The binder covers a surface of the target built mostly from β-strands and edged by loops, where charged side chains lie among aromatic ones. The target is a DUF4166 domain-containing protein from Gammaproteobacteria, possibly a single domain of it, and the binder is a 125-residue nanobody.

Target sequence: MSMEQRKAVIEKALGDKWNKLDSIIKLHYGLKPGRDAQLHLRGTMNEVYHSRIGKLFLIPGRIFGALVPYKGMAIPTEVRNWTSRGNKQAMYWHRRLFFPGKDPVIFRSKMECVGKNEIFEYVNYGMGIRLQTHAQNNALHFRSLGYVWKVGPFTLRIPNWAILGDAEIIEKAVSDRELFVDFNMVHPLFGKTFSYSGKFVIGKVIENERAKV

Starting nanobody: EVQLLESGGGLVQPGGSLRLSCAASGRTDSILYMGWFRQAPGKGREFVATIFVIDGTTYYGDSVKGRFTISRDNSKNTAYLQMNSLRAEDTAVYYCAAELDNFDDKEFFKDSDYWGQGTQVTVSS

The predicted pose of the binder on its target:
Amino acid sequence: MSMEQRKAVIEKALGDKWNKLDSIIKLHYGLKPGRDAQLHLRGTMNEVYHSRIGKLFLIPGRIFGALVPYKGMAIPTEVRNWTSRGNKQAMYWHRRLFFPGKDPVIFRSKMECVGKNEIFEYVNYGMGIRLQTHAQNNALHFRSLGYVWKVGPFTLRIPNWAILGDAEIIEKAVSDRELFVDFNMVHPLFGKTFSYSGKFVIGKVIENERAKV
Amino acid sequence: EVQLLESGGGLVQPGGSLRLSCAASGRTDSILYMGWFRQAPGKGREFVATIFVIDGTTYYGDSVKGRFTISRDNSKNTAYLQMNSLRAEDTAVYYCAAELDNFDDKEFFKDSDYWGQGTQVTVSS
Repeated sequence: MSMEQRKAVIEKALGDKWNKLDSIIKLHYGLKPGRDAQLHLRGTMNEVYHSRIGKLFLIPGRIFGALVPYKGMAIPTEVRNWTSRGNKQAMYWHRRLFFPGKDPVIFRSKMECVGKNEIFEYVNYGMGIRLQTHAQNNALHFRSLGYVWKVGPFTLRIPNWAILGDAEIIEKAVSDRELFVDFNMVHPLFGKTFSYSGKFVIGKVIENERAKV
Repeated sequence: EVQLLESGGGLVQPGGSLRLSCAASGRTDSILYMGWFRQAPGKGREFVATIFVIDGTTYYGDSVKGRFTISRDNSKNTAYLQMNSLRAEDTAVYYCAAELDNFDDKEFFKDSDYWGQGTQVTVSS
């Protein structure tokens, strides 16, 4: 496989627009599927919010491992991103949130490019979210296009309004070593159902280290 | 499976120091993170510190930053928590925790957290 064919997930989705992103964002999303590489971030979710309606929907999300069941402020958080030789399409996510008085909350997902400006993020229990992605003001933006749920041999397409609403995610540079993430879900009938924001310090890319699969 | 055994707890005066140890056995080659949490009487569990095994990167809770240091001896599969400048509010049962790397594609979403039994630390004059 030639090195020219290996691009990061977001790099493939954005094409030439990838070069408009701030360098720290390209570092965060720059792992190339098909190689053993990883990146560790640590920081604080300044706020994790969900509404009463969001709490009802978050129970199914907890089953799928996609959503945080608790809310709070100043939540210590670790993020690991990695790629492996065993998967030439995906970048993996592993998030650990340390809510006071609770065991750590673990959120796992994997992210693939599925078309121009489109990525798919798989979460637990066969569920995933389709995301439109673009670069704007040197920041990385995502917007939900809908959900997919694989149940046995069946694939269900679920519009945003049937679950938590429209997701909007912005990741931008704060400094040469710090990122800010802002995530909001807004339902057309119920308003804001979920949000979080936080600032993270990014580490160095580690290649040829043990990223077990 | 991984088993975690804490040691090194005890009674210490304010301003003193203790070193906690957490020895891991079992599937230790799969450990990705090791860390410490604590629980004071009548309170919920609080994050203290973690270490990322691969590169040694550490992260600390705000209440202990600058006073506590987490480290690891890879040859012994043992994590240490050096606790300096101890205060009465550090009194708690300290639990070791580990997260295993279950990241092959078909087991990626399995829960992989393991906990020790805890060791008591008491800071009292």

All structures and binding effects here are computed, and none is measured. Numbering runs sequentially along each chain, with no antibody scheme. Every mutation is in the nanobody, whose three binding loops are CDR1, CDR2 and CDR3. Each trial alters the baseline, meaning the best design so far, and is compared with it.

## Trial 1

Q: What does D113Y, in CDR3, do to the starting design?

A: Predicted binding is essentially unchanged. The aspartate only grazes target I106, while the tyrosine rests against target P104. An aromatic ring suits a proline surface, but the added contact brings no clear benefit here, so the baseline stays.

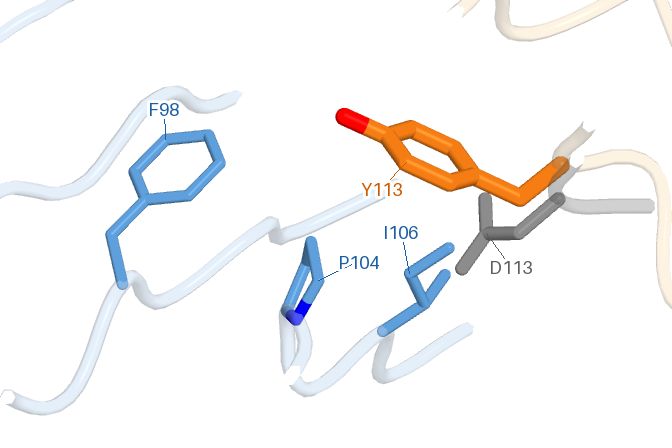
D113Y near target F98, P104 and I106, with the old side chain gray, the new one orange and target residues blue. Throughout, dashed lines are the polar contacts of just the one model drawn; some don't hold up in repeat predictions, and the text doesn't count them.

## Trial 2

Q: How do E99D and F103L, both in CDR3, fare together?

A: Computed binding goes down sharply, and the model finds no reliable placement for the nanobody. In the baseline, E99 hydrogen-bonds to target H94 and forms a salt bridge with target R108, while F103 lies against target W82. Aspartate may be too short to reach the same partners, but the two mutations cannot be judged separately.

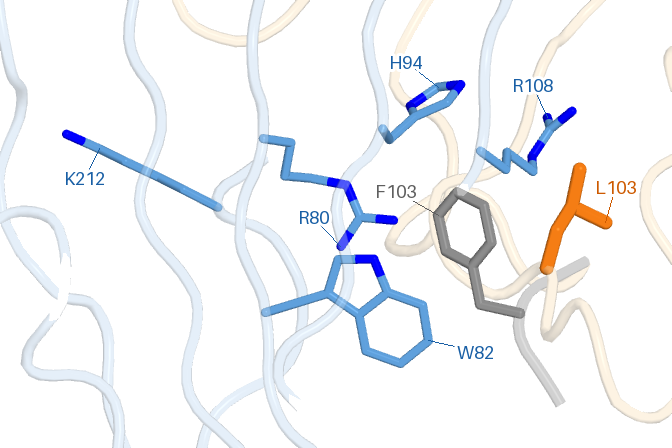
F103L beside target R80, W82 and H94.

## Trial 3

Q: What follows from S30D and Y33L in CDR1?

A: Predicted affinity is much lower, with no dependable model of the complex. S30 only brushes target R210, whereas Y33 sits against target H40, E78 and R96. Losing the ring and hydroxyl that suit this polar patch is the likelier cause, though S30D may contribute.

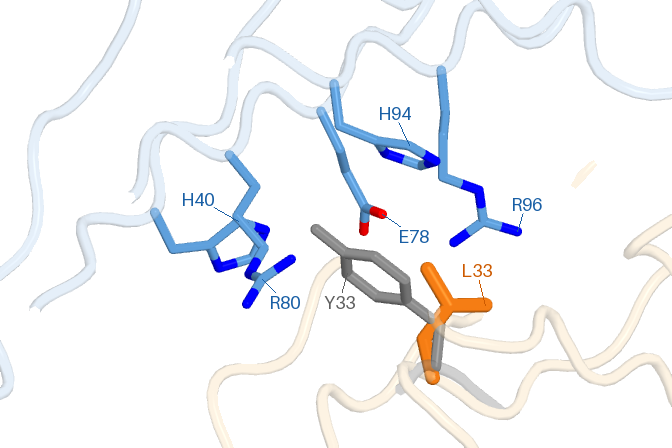
Y33L among target H40, E78 and R96.

## Trial 4

Q: What is the effect of I54P in CDR2?

A: It is predicted to strengthen binding greatly, and it becomes the baseline. Isoleucine leans on target I206, E209 and R210, while proline meets target Q38 instead. Nanobody F103 also loses its contact with target W82. These contacts alone do not explain the gain, but proline restricts the backbone and may hold the loop in a suitable shape.

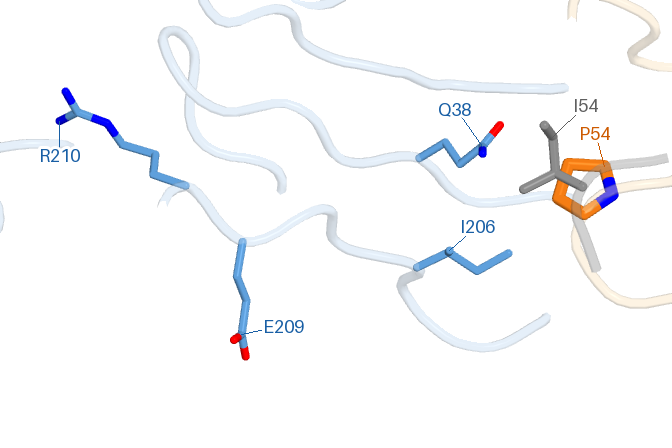
I54P with target Q38, I206, E209 and R210.

## Trial 5

Q: How does the nanobody respond to Y59S in CDR2?

A: Predicted binding is reduced. The tyrosine spreads over target R42, G43, P76 and E78, hydrogen-bonding to target T44 and the G43 backbone. Serine keeps only faint contact with R42 and E78, probably because it is too short to reach across this patch.

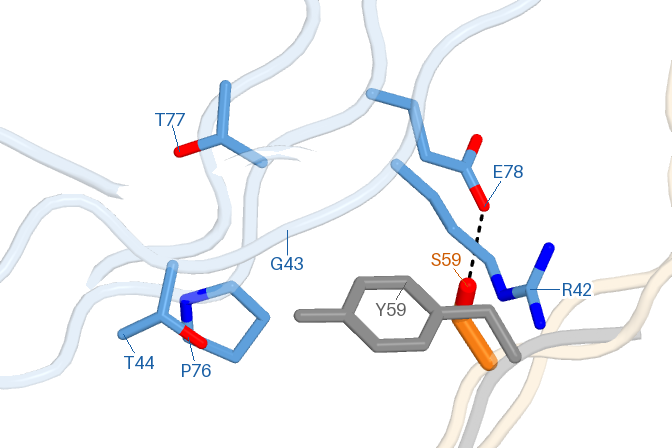
Y59S near target R42, G43, P76 and E78.

## Trial 6

Q: What happens with E99A and F108L in CDR3?

A: The nanobody is far less likely to bind, by the model, which cannot place it with confidence. Alanine removes the carboxylate that, in this baseline, links E99 to target H94, R96 and R108. Leucine replaces a ring nestled against target W82, Y92, R108 and S109. Either loss could be responsible.

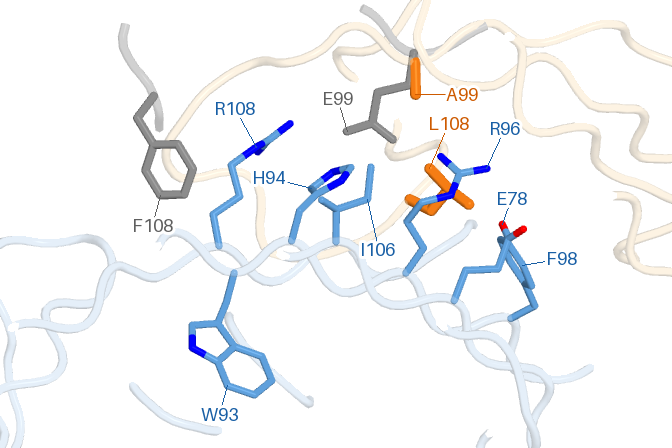
F108L and E99A with target H94, R96 and R108.

## Trial 7

Q: What comes of pairing P54E in CDR2 with S112Y in CDR3?

A: Computed binding drops steeply, and the nanobody shifts on the target. Position 54 trades its contact with target Q38 for glancing ones with target H40 and I206. Position 112 goes from skimming target R108 to skimming target R96. Nanobody D55 gains a salt bridge with target R42, but Y33 leaves target H40 and F37 leaves target F98. Losing the rigid proline may matter, although the bulky tyrosine could also drive the shift.

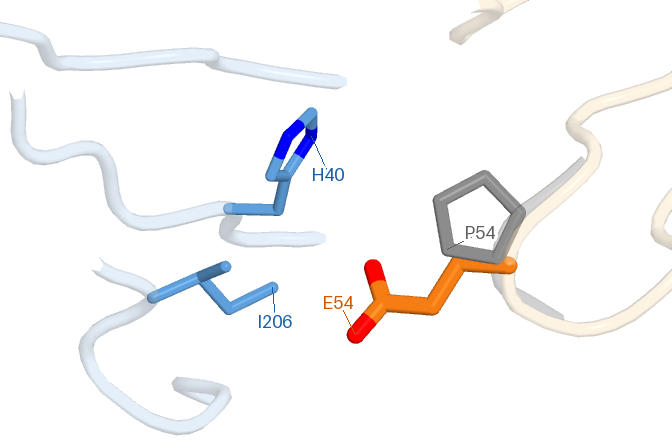
P54E beside target H40 and I206.

## Trial 8

Q: How does T50H in CDR2 combine with F109Q in CDR3?

A: The pair is predicted to weaken binding greatly. Histidine keeps the threonine's hydrogen bond to target E78 and adds packing there and on target F98. Glutamine hydrogen-bonds to the backbone of target R108 and V123, but lacks the phenylalanine's packing against target Y122 and V123. Nearby, nanobody Y33 loses contact with target R96. Crowding at 50 or the missing ring at 109 may outweigh the new bonds.

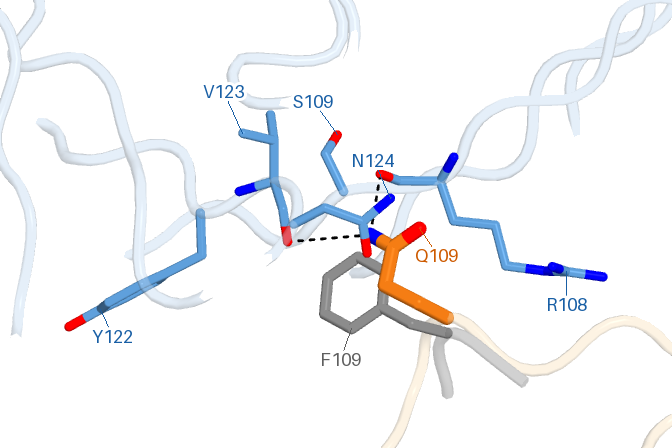
F109Q with target R108, Y122, V123 and N124.

## Trial 9

Q: What does T50N, in CDR2, do on its own?

A: Predicted affinity is lower. Asparagine preserves the hydrogen bond to target E78 and also presses against that residue, so no lost contact explains the result. Threonine's compact, branched shape may simply fit better.

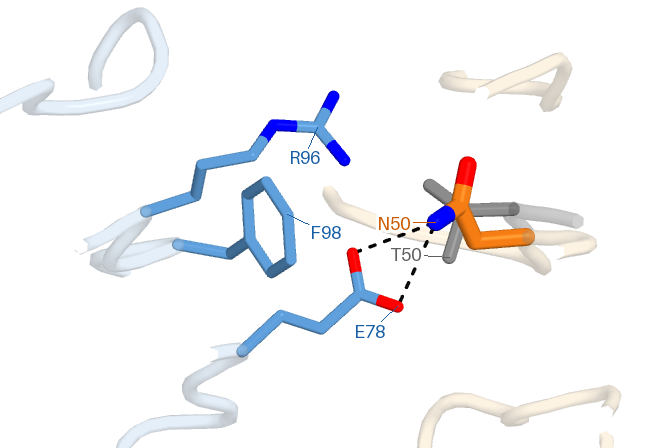
T50N near target E78, R96 and F98.

## Trial 10

Q: What results from E99K and F108R in CDR3?

A: Predicted binding is greatly reduced, and no trustworthy complex emerges. Lysine puts a positive charge where E99 pairs with target R96 and R108. Arginine adds another where nanobody F108 lies against target W82, Y92 and R108. Charge repulsion is plausible for both mutations.

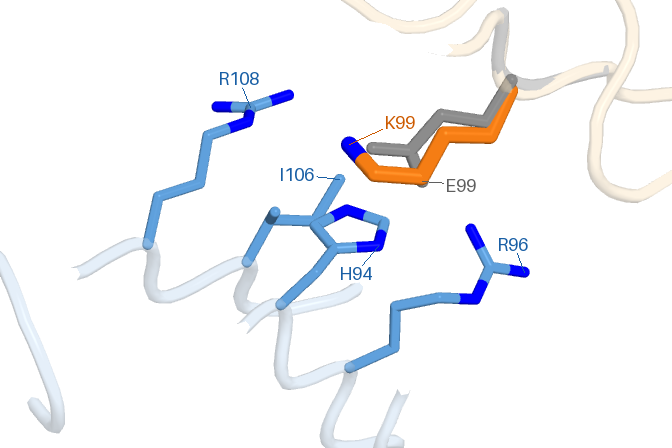
E99K with target H94, R96 and R108.

## Trial 11

Q: How does the design fare with T50W in CDR2?

A: Computed binding goes down a long way. Tryptophan lies against target R96 and F98 but gives up the hydrogen bond to target E78. Despite some new CDR3 contacts, nanobody Y33 loses target R96, F47 loses target P76, and R45 loses its backbone bond to target G101. The large ring appears to disturb its neighbours.

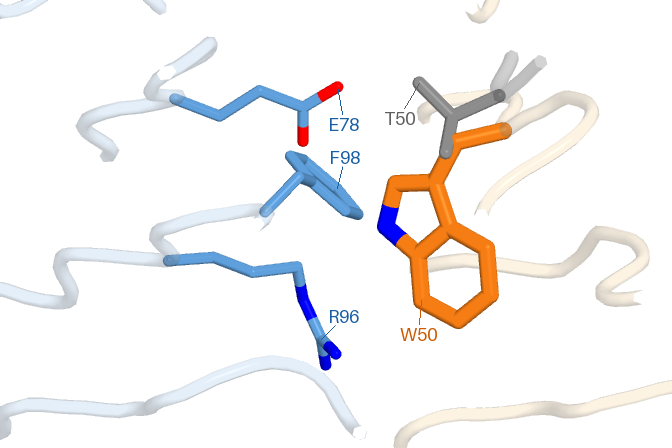
T50W among target E78, R96 and F98.

## Trial 12

Q: What is the effect of E99F alone, in CDR3?

A: Predicted affinity is far lower, and the nanobody has no convincing placement. Phenylalanine cannot reproduce the glutamate's hydrogen bond to target H94 or its salt bridges with target R96 and R108. Here a change at 99 is enough by itself. Together with the aspartate, alanine and lysine variants, this suggests that both charge and reach matter.

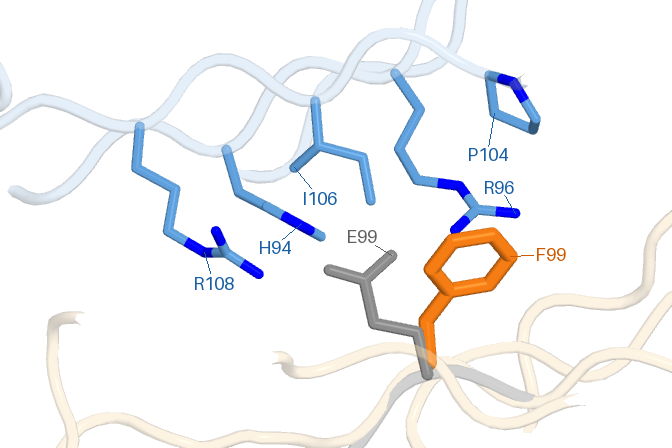
E99F near target H94, R96 and R108.

## Trial 13

Q: What happens when Y59Q in CDR2 accompanies F109S in CDR3?

A: The nanobody is less likely to bind, by the model. Glutamine covers less surface than tyrosine but keeps contact with target R42 and the hydrogen bond to the target G43 backbone. Serine gives up the ring's packing on target Y122 and V123 and hardly reaches target R108 and N124. Neighbouring nanobody F108 also loses target W82. The loss at 109 looks more serious, though this trial cannot isolate it.

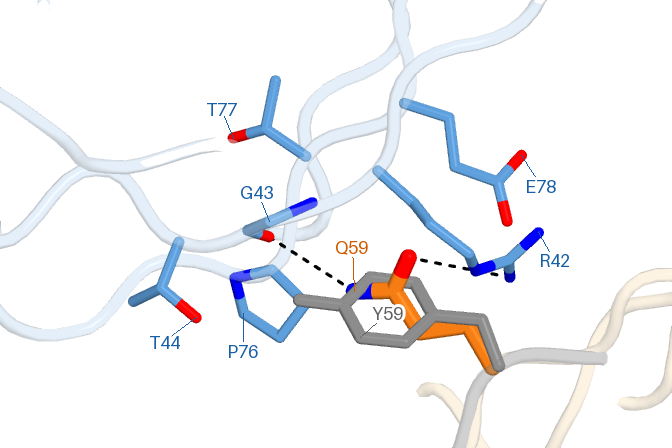
Y59Q with target R42, G43 and T44.

## Trial 14

Q: What happens when Y59Q in CDR2 accompanies F103D in CDR3?

A: Predicted binding is improved, and both mutations join the baseline. Glutamine replaces the tyrosine's close contacts with light ones along target R42, G43 and P76 to E78. Nanobody F103 has no stable partner by now, whereas aspartate hydrogen-bonds to target W82. Swapping an idle hydrophobic ring for a bonded polar group may help, but neither mutation is tested alone. The result does add to the suspicion on F109S in trial 13.

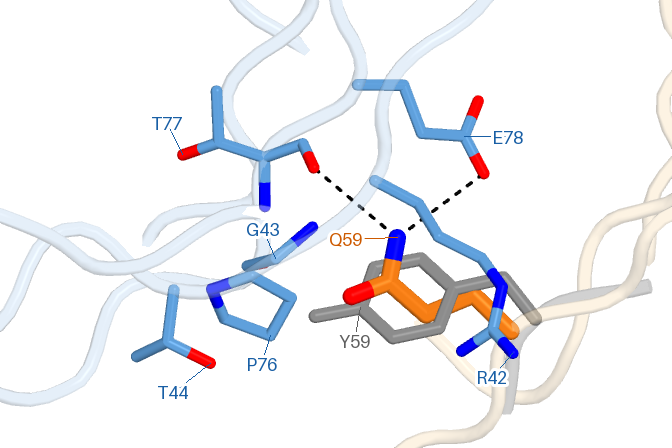
Y59Q with target R42, G43, P76, T77 and E78.

## Trial 15

Q: What does D113Y, in CDR3, do to the current baseline?

A: Computed binding goes up, and the mutation is kept. Where aspartate only grazes target I106, tyrosine settles against both P104 and I106, a nonpolar patch suited to its ring. Nanobody Y33 gains contact with target H94, while D101 loses a salt bridge with target R80 and S112 a hydrogen bond to target R108. In trial 1 the ring packs against P104 alone, so the intervening mutations may let it sit better.

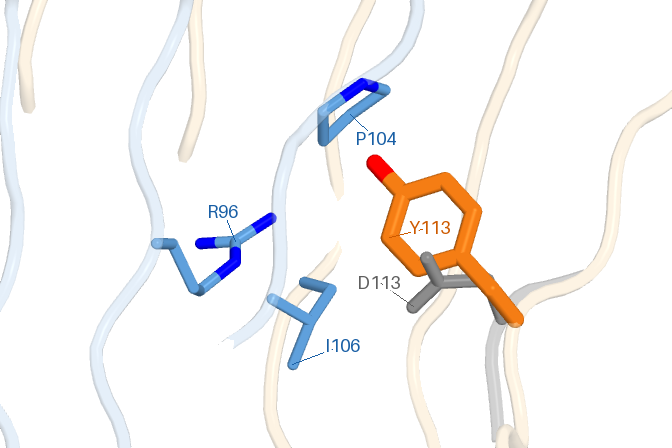
D113Y near target R96, P104 and I106.

## Trial 16

Q: How does T50V in CDR2 compare with the baseline?

A: It is predicted to weaken binding. The threonine now hydrogen-bonds to target R96. Valine has nearly the same shape but no hydroxyl, and only rests against target E78. Nanobody Y33 and E99 also lose packing on target H94. Position 50 seems to need polarity as well as small size.

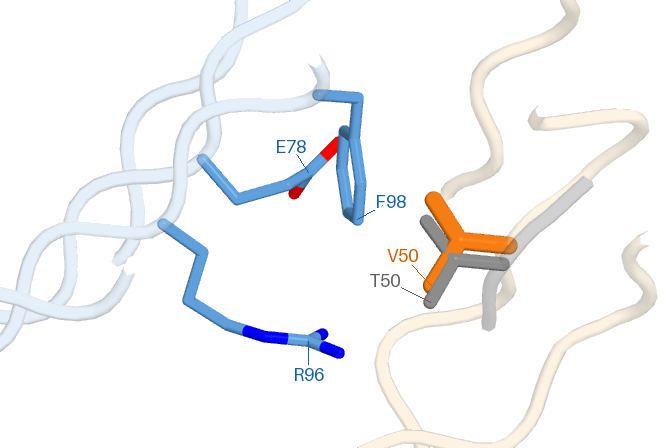
T50V with target E78, R96 and F98.

## The resulting design

The best design is that of trial 15, carrying I54P, Y59Q, F103D and D113Y. Its interface is modelled with confidence, and its predicted binding is greatly improved over the start.

Final nanobody: EVQLLESGGGLVQPGGSLRLSCAASGRTDSILYMGWFRQAPGKGREFVATIFVPDGTTQYGDSVKGRFTISRDNSKNTAYLQMNSLRAEDTAVYYCAAELDNDDDKEFFKDSYYWGQGTQVTVSS

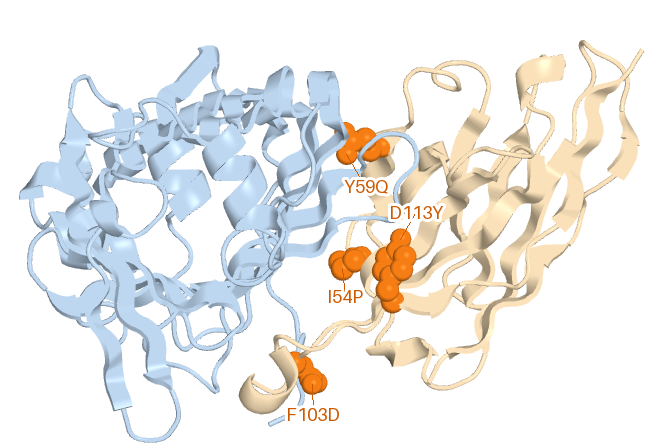
The final complex, with the target pale blue, the nanobody pale orange and side chains that differ from the start as orange spheres.

## What this target wants

The predictions favor a glutamate at nanobody position 99, facing target H94, R96 and R108, and a small, hydroxyl-bearing threonine at 50. They also favor keeping the aromatic Y33, F108 and F109 against the target's strands, although these are only changed in paired mutations. Untested contacts persist as well: framework F37, F47 and W115 cover target P76, F98 and P104, while nanobody R45 and D105 form salt bridges with target D103 and K110.

Proline at 54 gives the largest predicted gain, and tyrosine at 113 helps once the other retained mutations are present. Position 59 seems to need a polar side chain longer than serine; in the final model, glutamine hydrogen-bonds to target E78 and the T77 backbone. It is favored in combination with aspartate at 103.

The predictions argue against shortening, neutralizing or reversing the charge of the side chain at 99, putting a larger or nonpolar residue at 50, and stripping rings from 33, 108 or 109.